Mutating a nanobody against a Rieske domain-containing protein

Target, a Rieske domain-containing protein: MPWIKVAKTADIPDGEIHTISVEGKKMAVAHIGSEFFAIDDICTHAQCSLGEGSLVGQEVECPCHGSRFDVKSGSVRFLPATVPVKTYSLKVEGEDILVEI

Starting nanobody, numbered sequentially along its chain: EVQLVESGGGLVQPGGSLTLSCAASGFTFDDFILAWYRQAPGKKRELVAGILPDGDTYYDDSVKGRFTISRDNAKNSVYLQMNSLRAEDTAVYYCARHDPYSPTPSETVWGQGTLVTVSS

Predicted starting complex, target first:
């Protein structure tokens, strides 16, 4: 599948997670240290936006009901979500963040 | 074989108490999220309470202050203490196991359920 530019690295400061829309799909892109991670933006519990949530360490907290997910693996770290979020392959080329969709 | 077996359901008057038990076998109990769900007739199955591997607990707003979930890893068991029961708590209660790392949602394991009826 093609790699698609979703953002520039400068668009997402270290310690932040932002919603990015690409080709009608929403994903949340997190910047942690020297790494970036991409997950589905839609919380698996009630479909709230994870990119509007809080990033603490490697975990995003959904703004609606407080579900937490590990942004690297997508794993559930706190309820009420019980299903992991989908993760996407991501690479950085120069200033560009690319995701394989 | 992976199994969850619920017990403790029954008929109780409003304001009464029940303790539900769920005995687990066939998996590494400590690593999973354990949860209680309920389903009233004609309604969707809903999450009532859950307990994480690290012991953190979650409660639906409708049961906060009345229900307490706990786990005993030595006995591979999870419990739901239900106090101050109301008619709207009438439902079949299911024990469930969730794998927090599974990429496939179909890996949830369910018990067969235990009926709780709250009636005068």
């Amino acid at each position: 599948m093609p790699w698609i530019k979703v953002a520039k690295t400068a668009d997402i400061p270290d310690g932040e997670i932002h919603t990015i829309s690409v080709e009608g799909k929403k994903m949340a892109v997190a910047h942690i240290g020297s790494e970036f991670f991409a997950i589905d933006d839609i919380c698996t519990h009630a479909q709230c936006s994870l990119g509007e949530g809080s990033l603490v360490g490697q975990e995003v907290e959904c703004p609606c009901h407080g579900s937490r997910f590990d942004v690297k693996s997508g794993s559930v770290r706190f309820l009420p979500a019980t299903v992991p979020v989908k993760t996407y392959s991501l690479k950085v080329e120069g200033e560009d963040i690319l995701v394989e969709i | 074989e992976v199994q969850l077996v619920e017990s403790g359901g029954g008929l109780v008057q409003p304001g009464g108490s029940l303790t539900l038990s769920c005995a687990a076998s066939g998996f590494t109990f400590d690593d999973f999220i354990l949860a209680w769900y309920r389903q009233a007739p004609g309604k969707k199955r809903e999450l009532v309470a859950g307990i994480l591997p690290d012991g953190d607990t979650y409660y639906d707003d409708s049961v906060k202050g009345r229900f307490t979930i706990s786990r005993d890893n030595a006995k591979n068991s999870v419990y739901l203490q239900m106090n101050s029961l109301r008619a709207e708590d009438t439902a079949v209660y299911y024990c469930a196991r969730h794998d927090p790392y599974s990429p496939t949602p179909s890996e949830t394991v369910w018990g067969q359920g235990t009926l709780v009826t709250v009636s005068s």

All structures here are computed, so every effect on binding is a prediction and not a measurement.

The first candidate makes L34→M, L52→I and Y58→E in the nanobody. Is predicted binding up, down or flat?

Result: Down, by a lot. Originally, L52 rests against target F78 and L79, Y58 covers target L79 and P80, and L34 has no steady contact. The mutant has no reliable placement. Putting a charge against that nonpolar patch is a plausible cause, though it is not tested alone. The starting design remains the current lead.

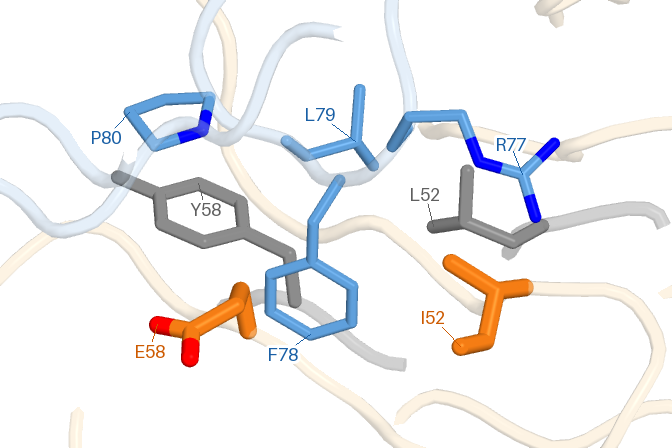
Y58→E and L52→I near target F78, L79 and P80, with old side chains gray, new ones orange and target residues blue. The close-ups each come from a single predicted structure, whose polar contacts are dashed; only those that persist from model to model count as bonds in the text.

How would you describe the impact of L52→I with D99→N on predicted binding?

Result: Positive. I52 keeps leucine's contacts with target F78 and L79, while binder residue 99 goes from grazing target P84 to grazing target T82. These small differences do not explain the gain. Both mutations are carried forward in the current lead.

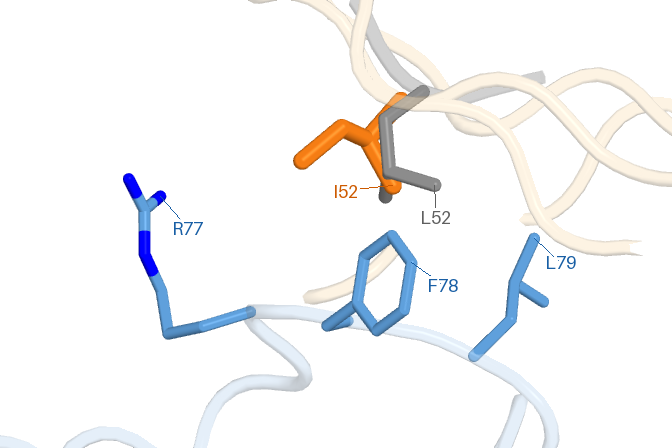
L52→I beside target R77, F78 and L79.

What happens to binding in the candidate with G50→L and I52→R?

Result: It is predicted to fall steeply. Binder G50 lies just within reach of target L79, and I52 sits against target F78 and L79. No dependable bound arrangement emerges afterward. Leucine may crowd the space glycine leaves, and arginine brings a charge to a hydrophobic contact.

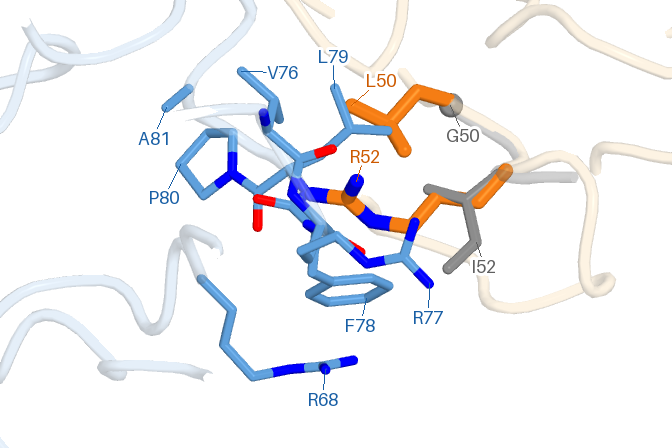
I52→R and G50→L laid onto the earlier design's pose, near target R77, F78, L79 and P80.

Do I52→M and P100→A compromise recognition of the target?

Result: No, predicted recognition is about the same. M52 still meets target F78 and L79. A100 loses proline's packing and backbone hydrogen bond with target V76, and binder I33 also leaves that valine. New contacts may compensate: binder Y101 moves from target S75 to R77, and binder P103 and P105 reach target S73 and P84, respectively. Neither mutation is kept.

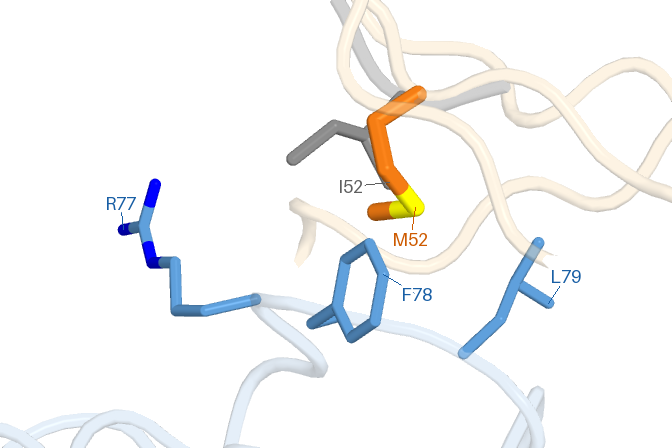
I52→M beside target R77, F78 and L79.

Do G50→L and D56→Y make the binder–target association less stable?

Result: Yes, much less stable in the prediction. Binder G50 skims target L79 and D56 leans on target F78, but their replacements cannot be placed with confidence. Both add bulk, perhaps more than this stretch of the target accommodates.

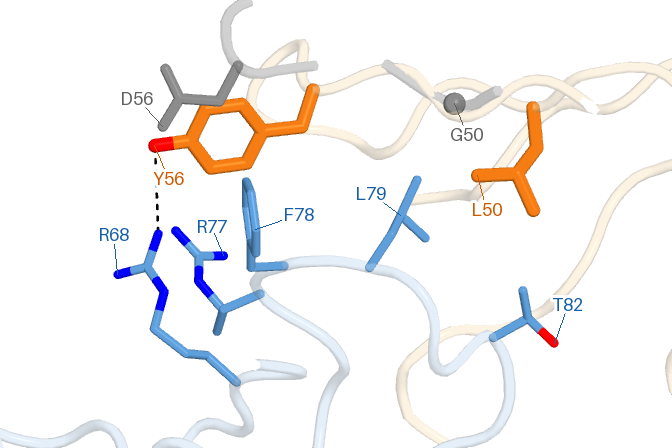
D56→Y and G50→L near target R77, F78 and L79.

Up, down or flat: predicted binding after H98→N and P103→I?

Result: Sharply down. In the current lead's CDR3 loop, H98 presses on target T82 and P103 brushes target V83 and P84. The candidate finds no convincing binding position. A smaller residue at 98 could lose packing, and removing proline could loosen the loop.

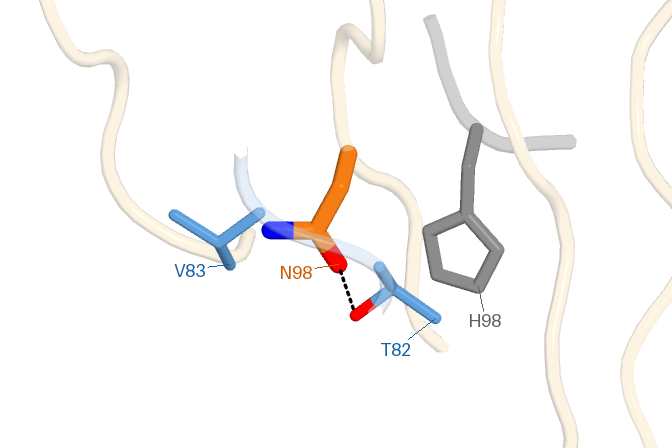
H98→N near target T82 and V83.

What impact would you expect D56→S and Y58→H to have on binding?

Result: A strongly negative one is predicted. Binder D56 contacts target F78, while Y58 now spans target F78, L79 and P80. The mutated complex is too uncertain to assign contacts. Both replacements are smaller and may cover this nonpolar surface less well.

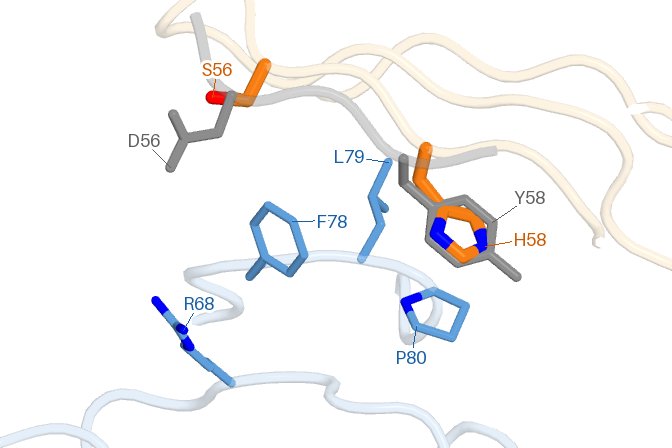
Y58→H and D56→S near target F78, L79 and P80.

What happens to binding with T57→R and S102→T?

Result: It is predicted to go down. Before and after, binder residue 57 only grazes target F78, and residue 102 only grazes target P84, so the contacts leave the decline unexplained. The current lead still carries just L52→I and D99→N.

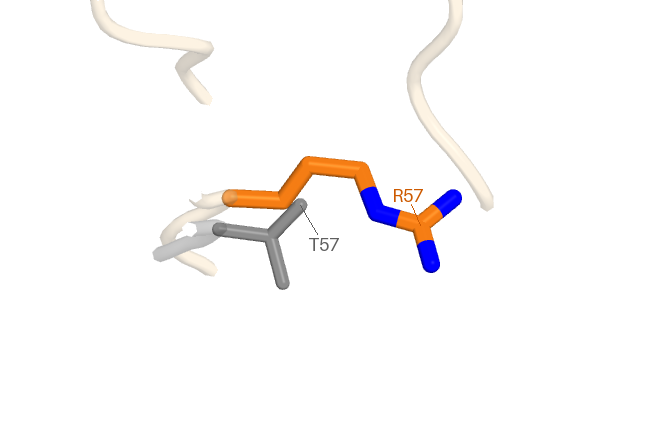
T57→R, with no target residue close enough to be drawn.

Do L34→M, I51→F and D56→N compromise recognition of the target?

Result: No, predicted recognition improves greatly. N56 keeps aspartate's contact with target F78, adds packing against target L79 and forms a hydrogen bond to that residue's backbone. Unlike a carboxylate, an amide can donate a hydrogen bond, which may be why it suits this loop. Binder residue 34 still has no steady contact, and residue 51 still only skims target L79. Nearby, binder I33 gains target T82, and I52 trades target F78 for V76 and R77. No mutation can be credited alone, and all three enter the current lead.

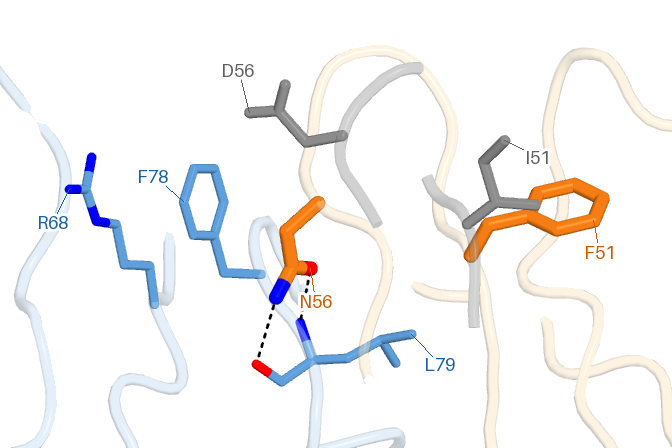
D56→N and I51→F near target R68, F78 and L79.

Do F51→I and G55→E make the association less stable?

Result: Yes, the modeled association is far less stable. Binder F51 lightly touches target L79, as G55 does target R77 and F78, and the mutant has no trustworthy placement. Such faint contacts suggest an indirect effect: phenylalanine may support the CDR2 loop, and glycine may let it turn.

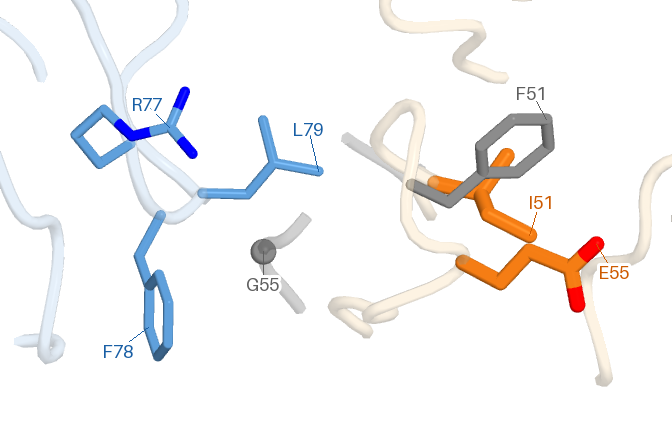
G55→E and F51→I laid onto the earlier design's pose, near target R77, F78 and L79.

After G50→W and N56→W, is predicted binding up, down or flat?

Result: Far down. Binder G50 sits close to target L79, and N56 engages target F78 and L79. With the tryptophans, no clear binding mode emerges. Every candidate so far that enlarges residue 50 fares badly, which suggests a tight space, although each also carries another mutation.

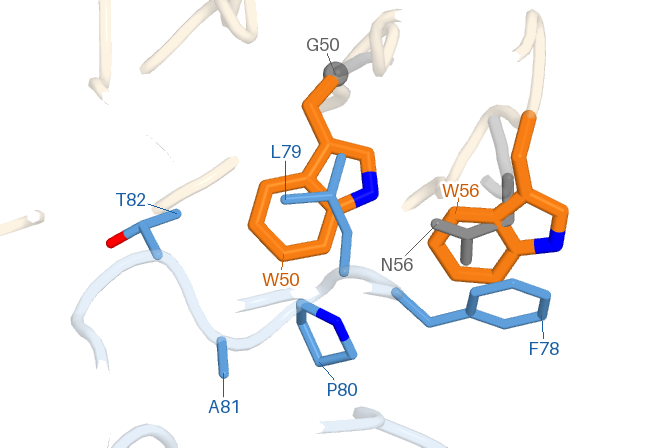
N56→W and G50→W laid onto the earlier design's pose, near target F78, L79 and P80.

How would you describe the impact of N56→W, Y58→W and H98→A?

Result: Very negative for predicted binding. W56 loses the hydrogen bond to target L79 and hardly reaches target F78, while binder I52 lets go of target V76 and R77. Yet W58 adds target F78 to its contacts with L79 and P80, and A98 still meets target T82. Binder Y37 even gains a hydrogen bond to target T82, and P105 settles against target V83. These additions apparently cannot replace what is lost.

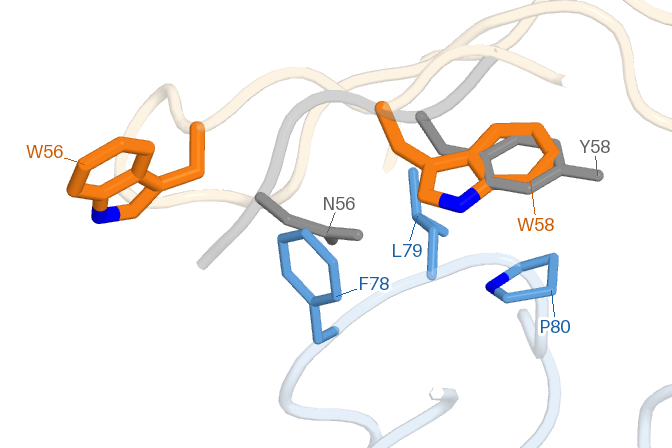
Y58→W and N56→W beside target F78, L79 and P80.

What happens to binding in the candidate with P53→A, G55→K and Y58→A?

Result: It is expected to drop heavily. Binder P53 brushes target R77, G55 brushes target R77 and F78, and Y58 lies against target L79 and P80. Where the mutant sits is uncertain. Losing the aromatic ring probably matters, and replacing proline and glycine may also reshape CDR2.

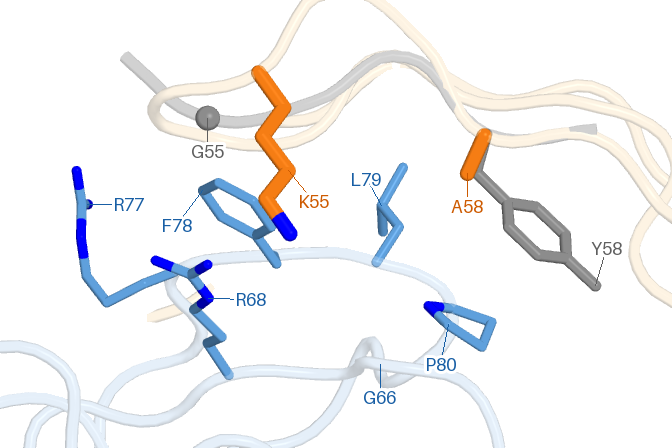
Y58→A and G55→K laid onto the earlier design's pose, near target R77, F78, L79 and P80.

Do I52→M, D54→S and N56→S compromise recognition of the target?

Result: Yes, predicted recognition suffers severely. The nanobody shifts, and its residue 52 leaves target V76, R77 and L79 for T82, which binder I33 no longer contacts. Neither serine holds a steady contact, so the hydrogen bonds from D54's backbone to target R77 and from N56 to target L79 disappear.

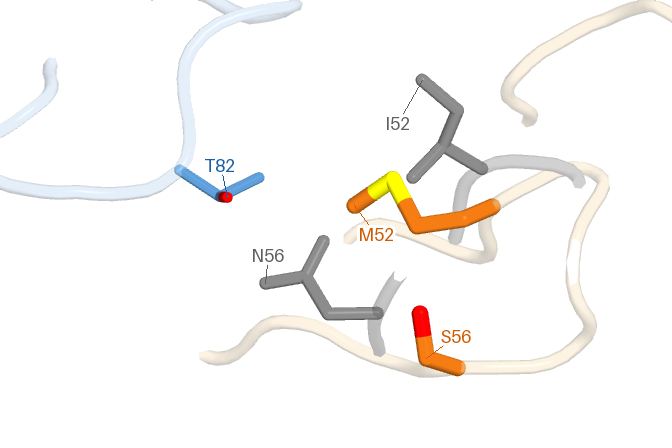
I52→M and N56→S with target T82, the old binder laid onto the new pose.

Do F32→Y, I52→M and N56→S make the association less stable?

Result: Yes, its computed stability falls a long way. The nanobody sits differently, with M52 again on target T82 and S56 away from target F78 and L79. Binder residue 32 has no steady contact in either form. Because methionine at 52 is tolerated in an earlier candidate, losing N56 is the likelier cause, though that candidate has a different background.

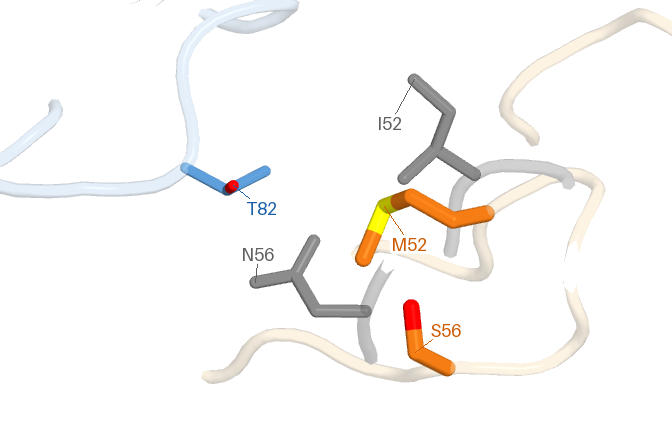
I52→M and N56→S in this candidate, with target T82 and the old binder laid onto the new pose.

Up, down or flat: predicted binding after F51→I and Y101→N?

Result: Steeply down. N101 replaces tyrosine's packing against target S75 with a hydrogen bond, and binder residue 51 still grazes target L79. The nanobody shifts, separating its I33 from target T82 and its I52 from target V76 and R77. Those contacts first appear in the candidate that introduces F51, consistent with a supporting role for phenylalanine, though Y101→N may contribute.

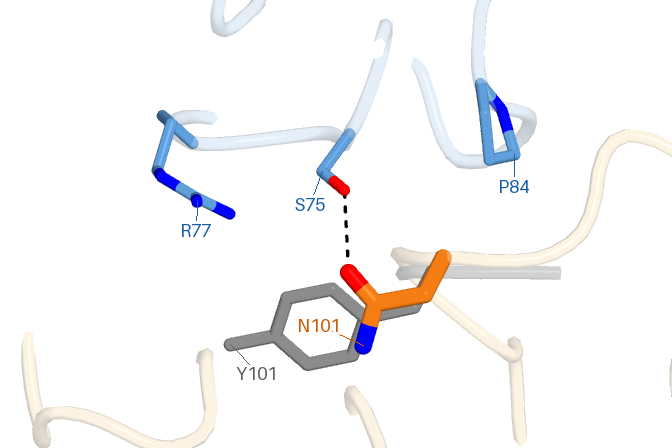
Y101→N near target S75, R77 and P84.

The best design overall carries L34→M, I51→F, L52→I, D56→N and D99→N. It is predicted to bind far better than the start, with moderate confidence in its modeled interface.

Its sequence: EVQLVESGGGLVQPGGSLTLSCAASGFTFDDFIMAWYRQAPGKKRELVAGFIPDGNTYYDDSVKGRFTISRDNAKNSVYLQMNSLRAEDTAVYYCARHNPYSPTPSETVWGQGTLVTVSS

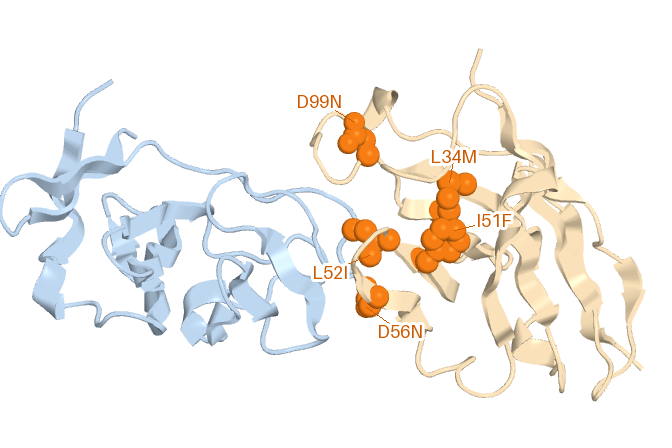
The final complex, with the target pale blue, the binder pale orange and side chains that differ from the start as orange spheres.

The predictions favor a binder that covers the target loop from S75 to T82 with nonpolar packing and hydrogen bonds to its backbone. Hydrophobic binder residues I33 and I52 meet target V76 and L79, L47 meets target P80, and aromatic Y58 covers target L79 and P80. At binder position 56, they favor a compact amide that reaches the backbone of target L79. The backbone of binder D54 bonds to target R77, while binder H98, P100 and Y101 engage target T82, V76 and S75, respectively, although the P100 contact appears replaceable.

Since the mutations come in groups, advice on single positions is an inference. The predictions favor keeping binder G50, F51 and G55, and avoiding bulk at 50, serine or large rings at 56, arginine at 52, and small or charged side chains at 58.